# Minibinder replacements against a Bacillaceae glyoxalase-like protein

The target is a glyoxalase-like domain-containing protein from Bacillaceae.

Target sequence: MLAIDHIIIAAKDPAQAAHKFGQKHNLTTIEGGKHSNWGTYNYLSYFSNDCYIEWLGIFDENLARKSDNPLVQQLVSALSNNIEGMIQFALRTNNMDEYVKHFDKISLDFTGPVPGYRQKPDGSDLHWRMLFPERKLPFLIEWGNGKNVPQDESLINEKQLKSITYEKAGKEYFNKAFQLDSAGVSILLENGKIKFSADQELDFIFE

Starting minibinder sequence: MSRREKLRELLEFILKQLEFIAPIIQQLLEMYENGDDNEGEMRHLFEMIEYQENEIERKVRKFLRQ

Modelled complex:
Amino acid sequence: MLAIDHIIIAAKDPAQAAHKFGQKHNLTTIEGGKHSNWGTYNYLSYFSNDCYIEWLGIFDENLARKSDNPLVQQLVSALSNNIEGMIQFALRTNNMDEYVKHFDKISLDFTGPVPGYRQKPDGSDLHWRMLFPERKLPFLIEWGNGKNVPQDESLINEKQLKSITYEKAGKEYFNKAFQLDSAGVSILLENGKIKFSADQELDFIFE
Amino acid sequence: MSRREKLRELLEFILKQLEFIAPIIQQLLEMYENGDDNEGEMRHLFEMIEYQENEIERKVRKFLRQ
Repeated sequence: MLAIDHIIIAAKDPAQAAHKFGQKHNLTTIEGGKHSNWGTYNYLSYFSNDCYIEWLGIFDENLARKSDNPLVQQLVSALSNNIEGMIQFALRTNNMDEYVKHFDKISLDFTGPVPGYRQKPDGSDLHWRMLFPERKLPFLIEWGNGKNVPQDESLINEKQLKSITYEKAGKEYFNKAFQLDSAGVSILLENGKIKFSADQELDFIFE
Repeated sequence: MSRREKLRELLEFILKQLEFIAPIIQQLLEMYENGDDNEGEMRHLFEMIEYQENEIERKVRKFLRQ
């Protein structure tokens, strides 16, 4: 079953953006790490339902601009136009190769699986794969160790991510791509829901 | 899109993937020369090469099937 893994906030200064958000909403935020091969870095805030917020920024513009990673390309486009805020989200799966086969079967263009890596501040490694169907859909993520959740429980906020708002016009395509069956204006995933709305802007709700 | 236009797009795509691979190999060589044996990063860099190769293979196979 698919789960919400995280949301991505484009930020010129991830540390400052995460700090301001955390102060406003009483959330613990932490430094994540650098993505050396993409020139990006992040700060994070973990919810109690196995998902998190990522504030993503650039430390090496030349490397980021040259990247073939669709998320990095989306980040570069947003920041070069002075746009900050939610630009993307990720759905977690343990069956990514099955989605690759499905996308081929339905002739849905995609990029990946793209390997990901960073070193955590404690020196441990974090590995994942990302699969990007057409840019308007969220990407799929598969972690090397199941999911990205800190072992230190003091880093996990009591609040939960409840929903992500996604454009209603893309609902049929979303359901076809992710092999979901939704009868209403929302769909329930393992740990939260996707709400389909006439608003074209991505958004999220937590409590 | 005509087959000729699809061929041009495919060839430009392949060139782009090779441009991504070259600096990855240069980074692996630099790590070797400096005695840097960060196994996690080295594994990742090889996985990136494999990813670029798979993207080329997938698109070439698609073009040949048409």

Every structure and outcome here is a computed prediction, and none has been measured in the lab.

Mutant 1. Q17→K raises computed binding over the starting design. In the binder's first helix, Q17 only grazes D68, an acidic loop residue of the target, whereas the lysine forms a salt bridge with it. Binder E55 also gains a hydrogen bond to the backbone of target G112. Placing a positive charge beside D68 is the likely source of the gain. This mutant becomes the current lead.

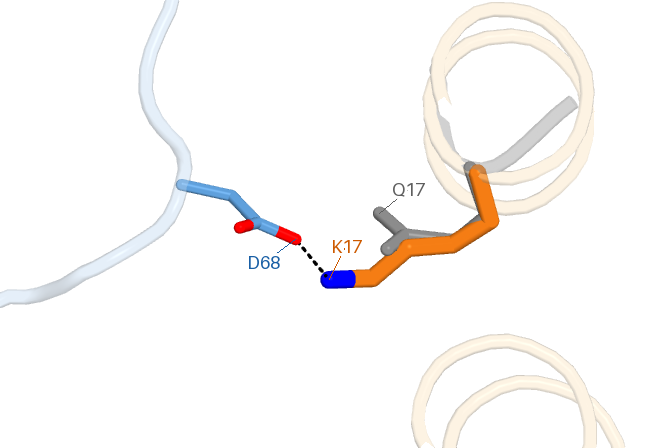
Q17→K beside target D68, with the old side chain in gray, the new one in orange and target residues in blue. Throughout, dashed lines are the polar contacts of just the one model drawn; the text follows the consensus of the predictions, so the two can differ.

Mutant 2. With R43→H/E55→L/K62→I, computed binding goes down sharply. All three positions lie in the binder's second helix. In the current lead, R43 lightly touches target H127, E55 hydrogen-bonds to the backbone of target G112, and K62 forms a salt bridge with target D109. The mutant cannot be placed reliably on the target, so its contacts are unknown. Leucine and isoleucine side chains cannot make those polar bonds, which may matter, but no single replacement can be blamed. The set is discarded.

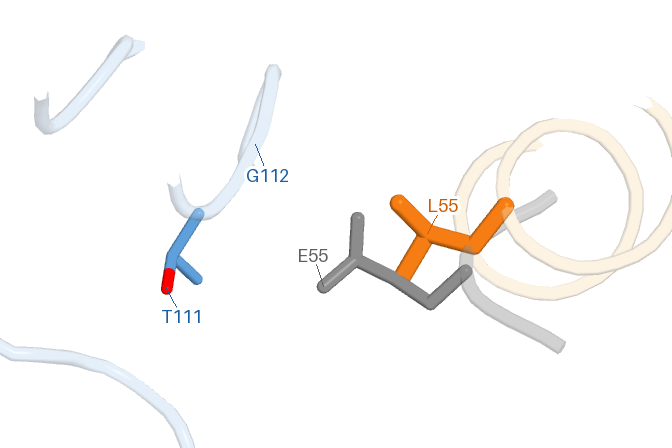
E55→L near target T111 and G112.

Mutant 3. H44→Y/Y51→F/Q52→Y leaves computed binding about level. Like the histidine before it, binder Y44 hydrogen-bonds to target N37 and lies against target P115, G116 and Y117, and it now rests on N37 too. Binder F51 covers target T111, G112, V114 and P115 as the tyrosine did, losing only P113. Binder Y52 leans on target D68 but gives up the glutamine's hydrogen bond to it. These small gains and losses may offset one another, and the current lead stays.

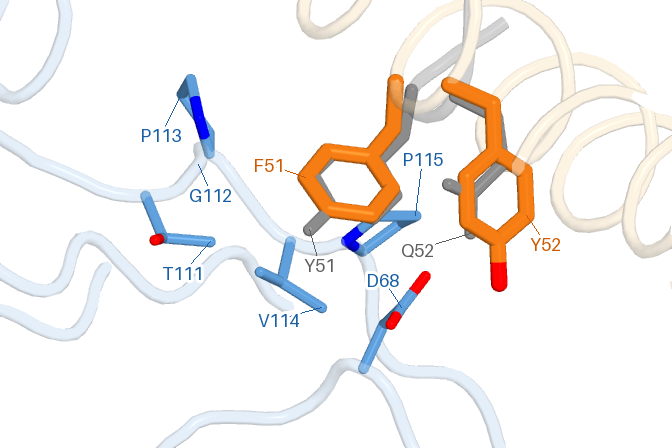
Y51→F and Q52→Y with target D68 and the stretch from T111 to P115.

Mutant 4. Computed binding falls steeply with K17→R/E41→L/E55→K. Binder R17 keeps the salt bridge to target D68, and L41 sits more fully against target Y117 than the glutamate did. Binder K55 forms a salt bridge with D68 in place of the glutamate's hydrogen bond to target G112. Further along the second helix, R58 loses its hydrogen bond to the backbone of target F110, and K62 loses its salt bridge to target D109. The charge reversal at 55 may pull this end of the helix away from its partners, though it is not tested alone. None of the three is kept.

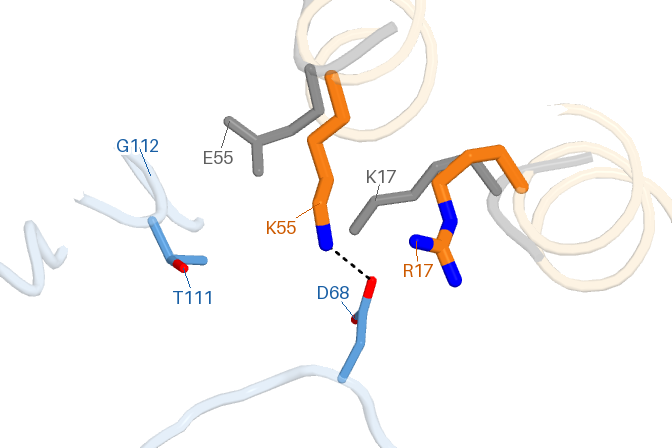
E55→K and K17→R with target D68, T111 and G112.

Mutant 5. M42→I makes no real difference to computed binding. Neither side chain has a lasting contact with the target from this spot in the binder's second helix, so a neutral result for exchanging two hydrophobic residues is unsurprising. The current lead keeps its methionine.

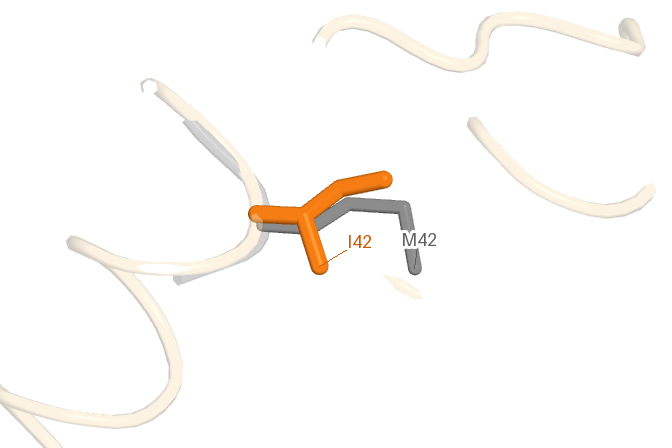
M42→I, with no target residue near enough to be shown.

Mutant 6. F20→R/Y51→F/E57→A sends computed binding up. In the binder's first helix, F20 simply rests against target K66 and D68. The arginine still lies along D68, but adds a salt bridge to it and a hydrogen bond to the K66 backbone. Binder F51 keeps target T111, G112, V114 and P115, trading P113 for D68, while position 57 stays clear of the target. The arginine offers the most obvious chemical explanation, although this mutant cannot separate the three. All are carried into the new current lead.

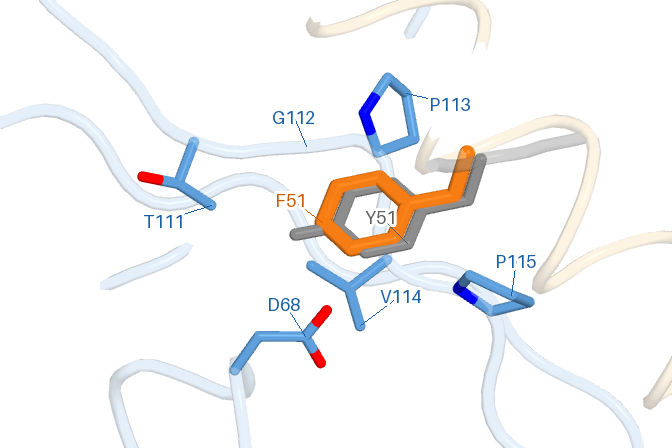
Y51→F with target D68 and residues T111 to P115.

Mutant 7. For R20→K/H44→T/F51→I, computed binding goes down by a wide margin. The prediction finds no dependable placement for this binder, so only the old contacts can be read: binder R20 with target K66 and D68, H44 with target N37 and P115 to Y117, and F51 mainly with the target's T111 to P115 stretch. Lysine keeps the charge but has fewer hydrogen-bonding options than arginine. Threonine and isoleucine replace two flat rings with shorter, branched side chains that probably cover less surface. The mutant is set aside with the cause unresolved.

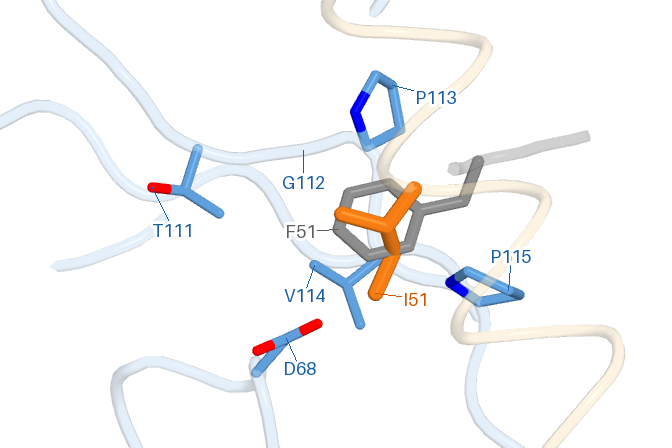
F51→I facing target T111 to P115 and D68.

Mutant 8. Computed binding holds roughly steady with K17→R/R20→N/K62→M. Binder R17 preserves the salt bridge to target D68. N20 touches and hydrogen-bonds to D68, but lacks the arginine's salt bridge and its bond to target K66. M62 lets go of target D109, and binder R58 and K59 both form salt bridges with it instead. Neighbouring basic residues apparently can stand in for K62, and a neutral polar residue at 20 seems tolerable in this combination. The current lead is unchanged.

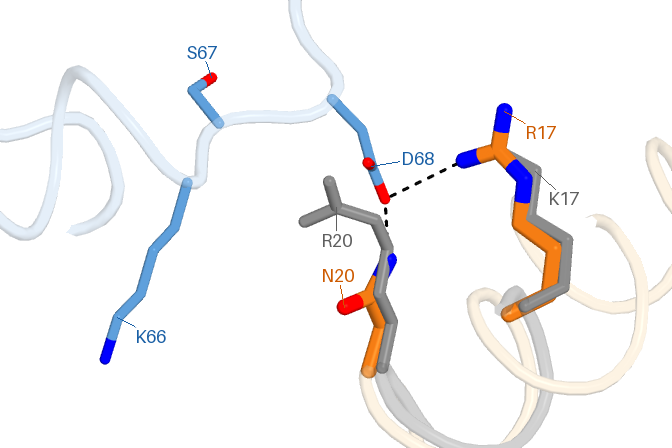
R20→N and K17→R next to target K66, S67 and D68.

Mutant 9. H44→Y/E47→A/Q52→Y moves computed binding up. Binder Y44 loses the histidine's hydrogen bond to target N37 but spreads over N37, P115, G116 and Y117. A47 touches target P115 as the glutamate did, without bringing a charge to that nonpolar ring. Y52 both hydrogen-bonds to target D68 and rests against it, while binder R20 loses its close packing there. The same two tyrosines bring no gain in mutant 3, so the difference could come from A47 or from the R20 and A57 acquired since. This becomes the current lead.

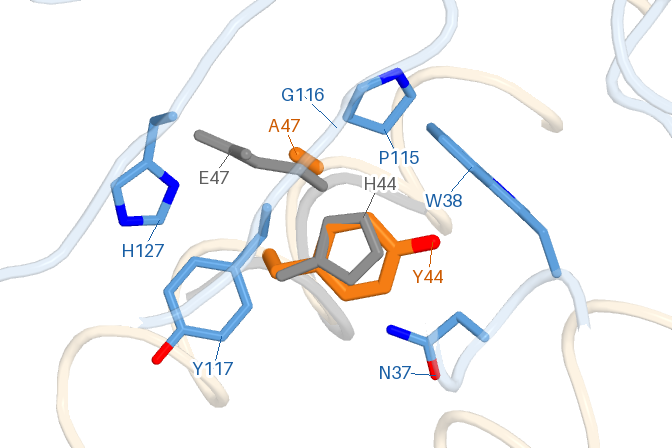
H44→Y and E47→A among target N37, W38, P115 to Y117 and H127.

Mutant 10. With P23→E/I24→T/Y32→E, computed binding rises. None of these positions in the binder's first helix contacts the target consistently, before or after. Elsewhere, binder R20 settles back against target D68, E41 gains a hydrogen bond to target N37, and Y44 gains one to target W38. The effect therefore looks indirect. Proline disrupts helical hydrogen bonding, so removing it may help the binder present its contact residues, but the other two replacements could equally contribute. All three pass into the current lead.

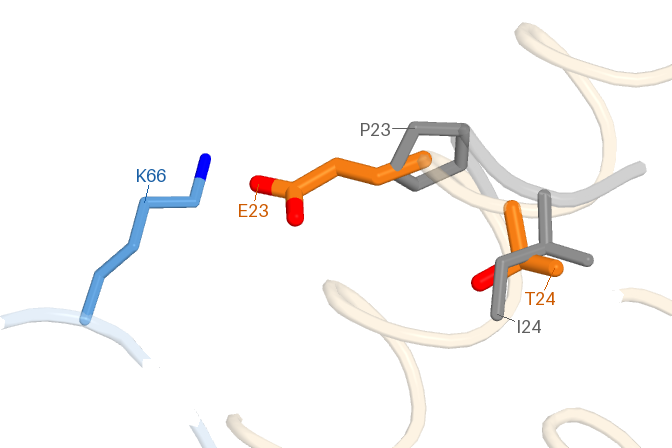
P23→E and I24→T, with target K66 nearby.

Mutant 11. R20→F, a return to the starting residue, lowers computed binding. The phenylalanine still lies against target D68, but the salt bridge to D68 and the hydrogen bond to the backbone of target K66 are both gone. As a lone replacement, it shows that arginine is favored over phenylalanine here. Given the tolerance of asparagine in mutant 8, the likely requirement is a polar partner for D68, not necessarily a charged one. R20 stays.

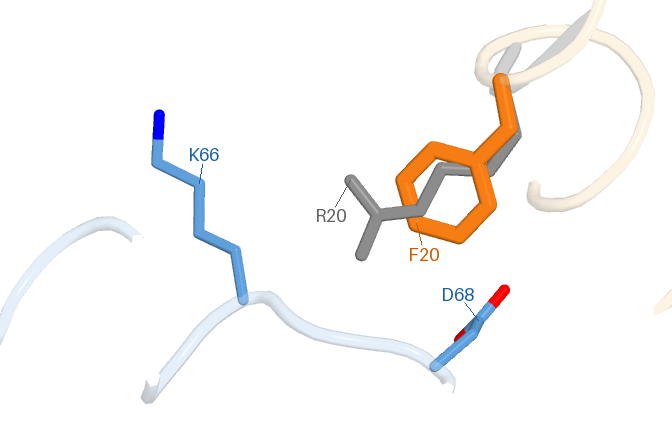
R20→F beside target K66 and D68.

Mutant 12. Computed binding goes down with R20→F/Y44→H/A47→E, which restores three starting residues. Binder F20 again makes no polar bonds to target K66 or D68. H44 keeps target P115 to Y117 and hydrogen-bonds to N37 instead of W38, and E47 still touches target P115. The hydrogen bonds from binder E41 to N37 and from binder Y52 to D68 disappear. Since R20→F is costly alone, this result says little about the other two reversions. The current lead stands.

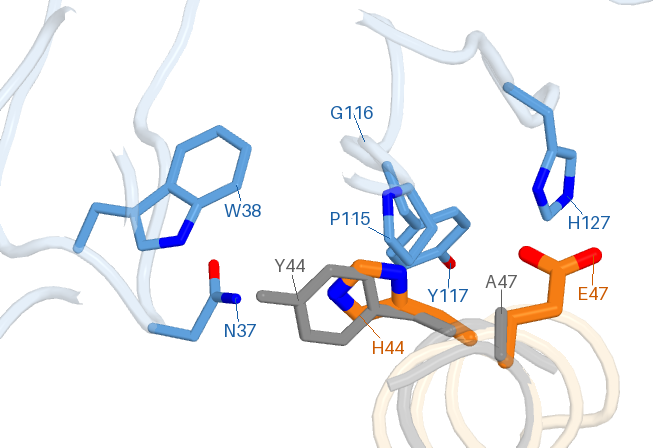
Y44→H and A47→E with target N37, W38, P115 to Y117 and H127.

Mutant 13. R43→K leaves computed binding essentially where it is. The binder's lysine lies against target H127 just as the arginine does, suggesting that either long, basic side chain can supply this contact. The replacement is not adopted.

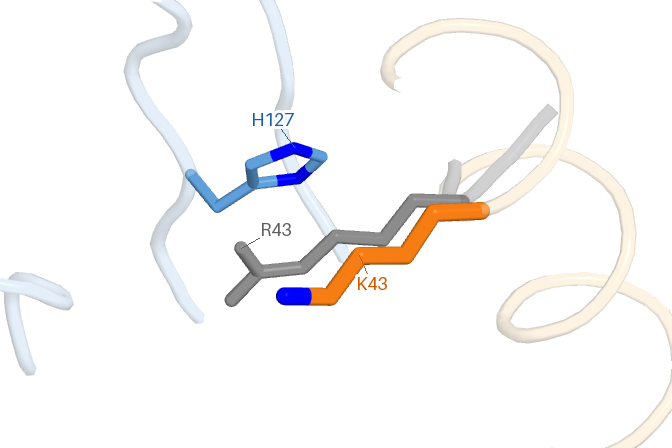
R43→K against target H127.

Mutant 14. E41→D/R43→A/Y44→L brings computed binding down. The shorter binder D41 loses the hydrogen bond to target N37 and only brushes target Y117, while A43 no longer reaches target H127. L44 covers the same target residues as the tyrosine, N37 and P115 to Y117, but cannot hydrogen-bond to target W38. Binder E55 gains a contact with target T111. The losses at the beginning of the second helix plausibly add up, and the mutant is dropped.

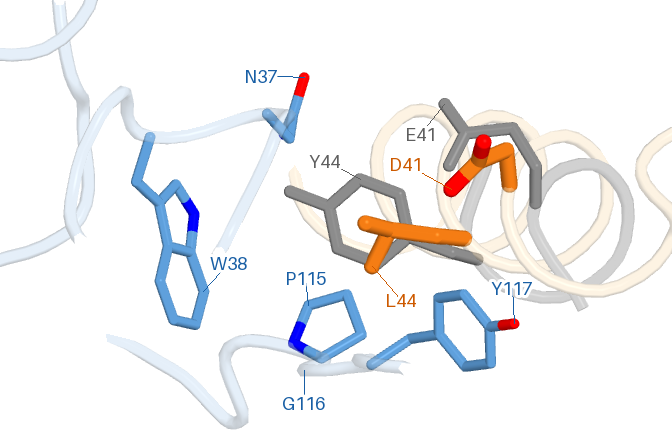
Y44→L and E41→D near target N37, W38 and P115 to Y117.

Mutant 15. Under Y44→L/L45→A/K62→R, computed binding declines. Binder L44 again keeps the tyrosine's packing without its bond to target W38, and A45 loses the leucine's faint contact with target N37. Binder E41 exchanges its hydrogen bond to N37 for contact with target Y117, and R43 leaves target H127. At the far end of the helix, R62 forms salt bridges with both target D104 and D109, yet the extra pairing does not rescue the mutant. Leucine at 44 is a suspect shared with mutant 14, though never isolated. The current lead is retained.

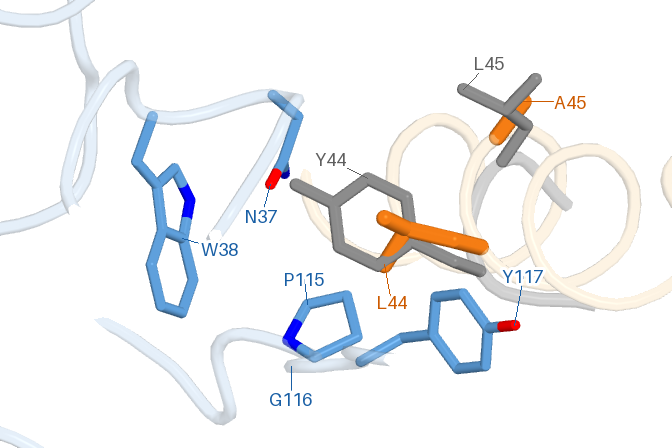
Y44→L and L45→A with target N37, W38 and P115 to Y117.

Mutant 16. Q27→N/E41→V/F51→V takes computed binding far down. Binder N27 loses the glutamine's light touch on target N37, and V41 only skims target N37 and Y117, with no hydrogen bond. Where F51 covers target T111, G112, V114 and P115, the small valine just grazes P113 and P115. Binder K17 also loses its salt bridge to target D68, R43 loses target H127, and Y44 loses target G116. Removing the central ring probably loosens the whole interface, although the other replacements may share the blame. The mutant is rejected.

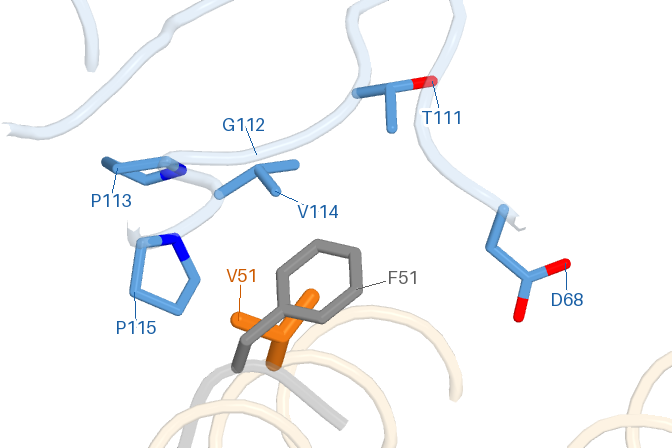
F51→V opposite target T111 to P115 and D68.

The best design overall is mutant 10, which carries Q17→K/F20→R/P23→E/I24→T/Y32→E/H44→Y/E47→A/Y51→F/Q52→Y/E57→A. Its computed binding is far above that of the starting design, and its interface is predicted with confidence.

Final sequence: MSRREKLRELLEFILKKLERIAETIQQLLEMEENGDDNEGEMRYLFAMIEFYENEIARKVRKFLRQ

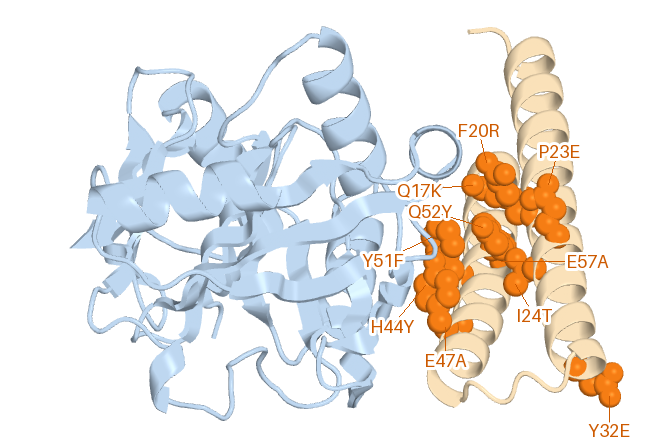
The final complex, with the target in pale blue, the binder in pale orange and side chains that differ from the start as orange spheres.

The predictions favor a binder that surrounds target D68 with polar partners and lays aromatic rings along target T111 to Y117. The firmest evidence, from single replacements, is for lysine over glutamine at binder 17 and arginine over phenylalanine at binder 20. Binder Y52 adds a hydrogen bond to D68.

Along the second helix, the predictions favor phenylalanine or tyrosine at binder 51, with A47 and M48 against target P115. Tyrosine at binder 44 combines broad packing with a hydrogen bond to target W38. Around this core, binder N38 and E41 hydrogen-bond to target Y117 and N37 respectively, and arginine or lysine at 43 meets target H127. At the other end, binder R58 contacts target F110 and G112, and a basic residue at or near 62 pairs with target D109.

Phenylalanine at binder 20 is best avoided. So, more tentatively, are non-aromatic residues at 44 or 51 and the loss of glutamate at 41 or 55, all of which accompany lower computed binding but are tested only in combination. Positions away from the target also deserve attention, since a more polar, proline-free first helix improves the prediction without the new residues making any lasting contact of their own.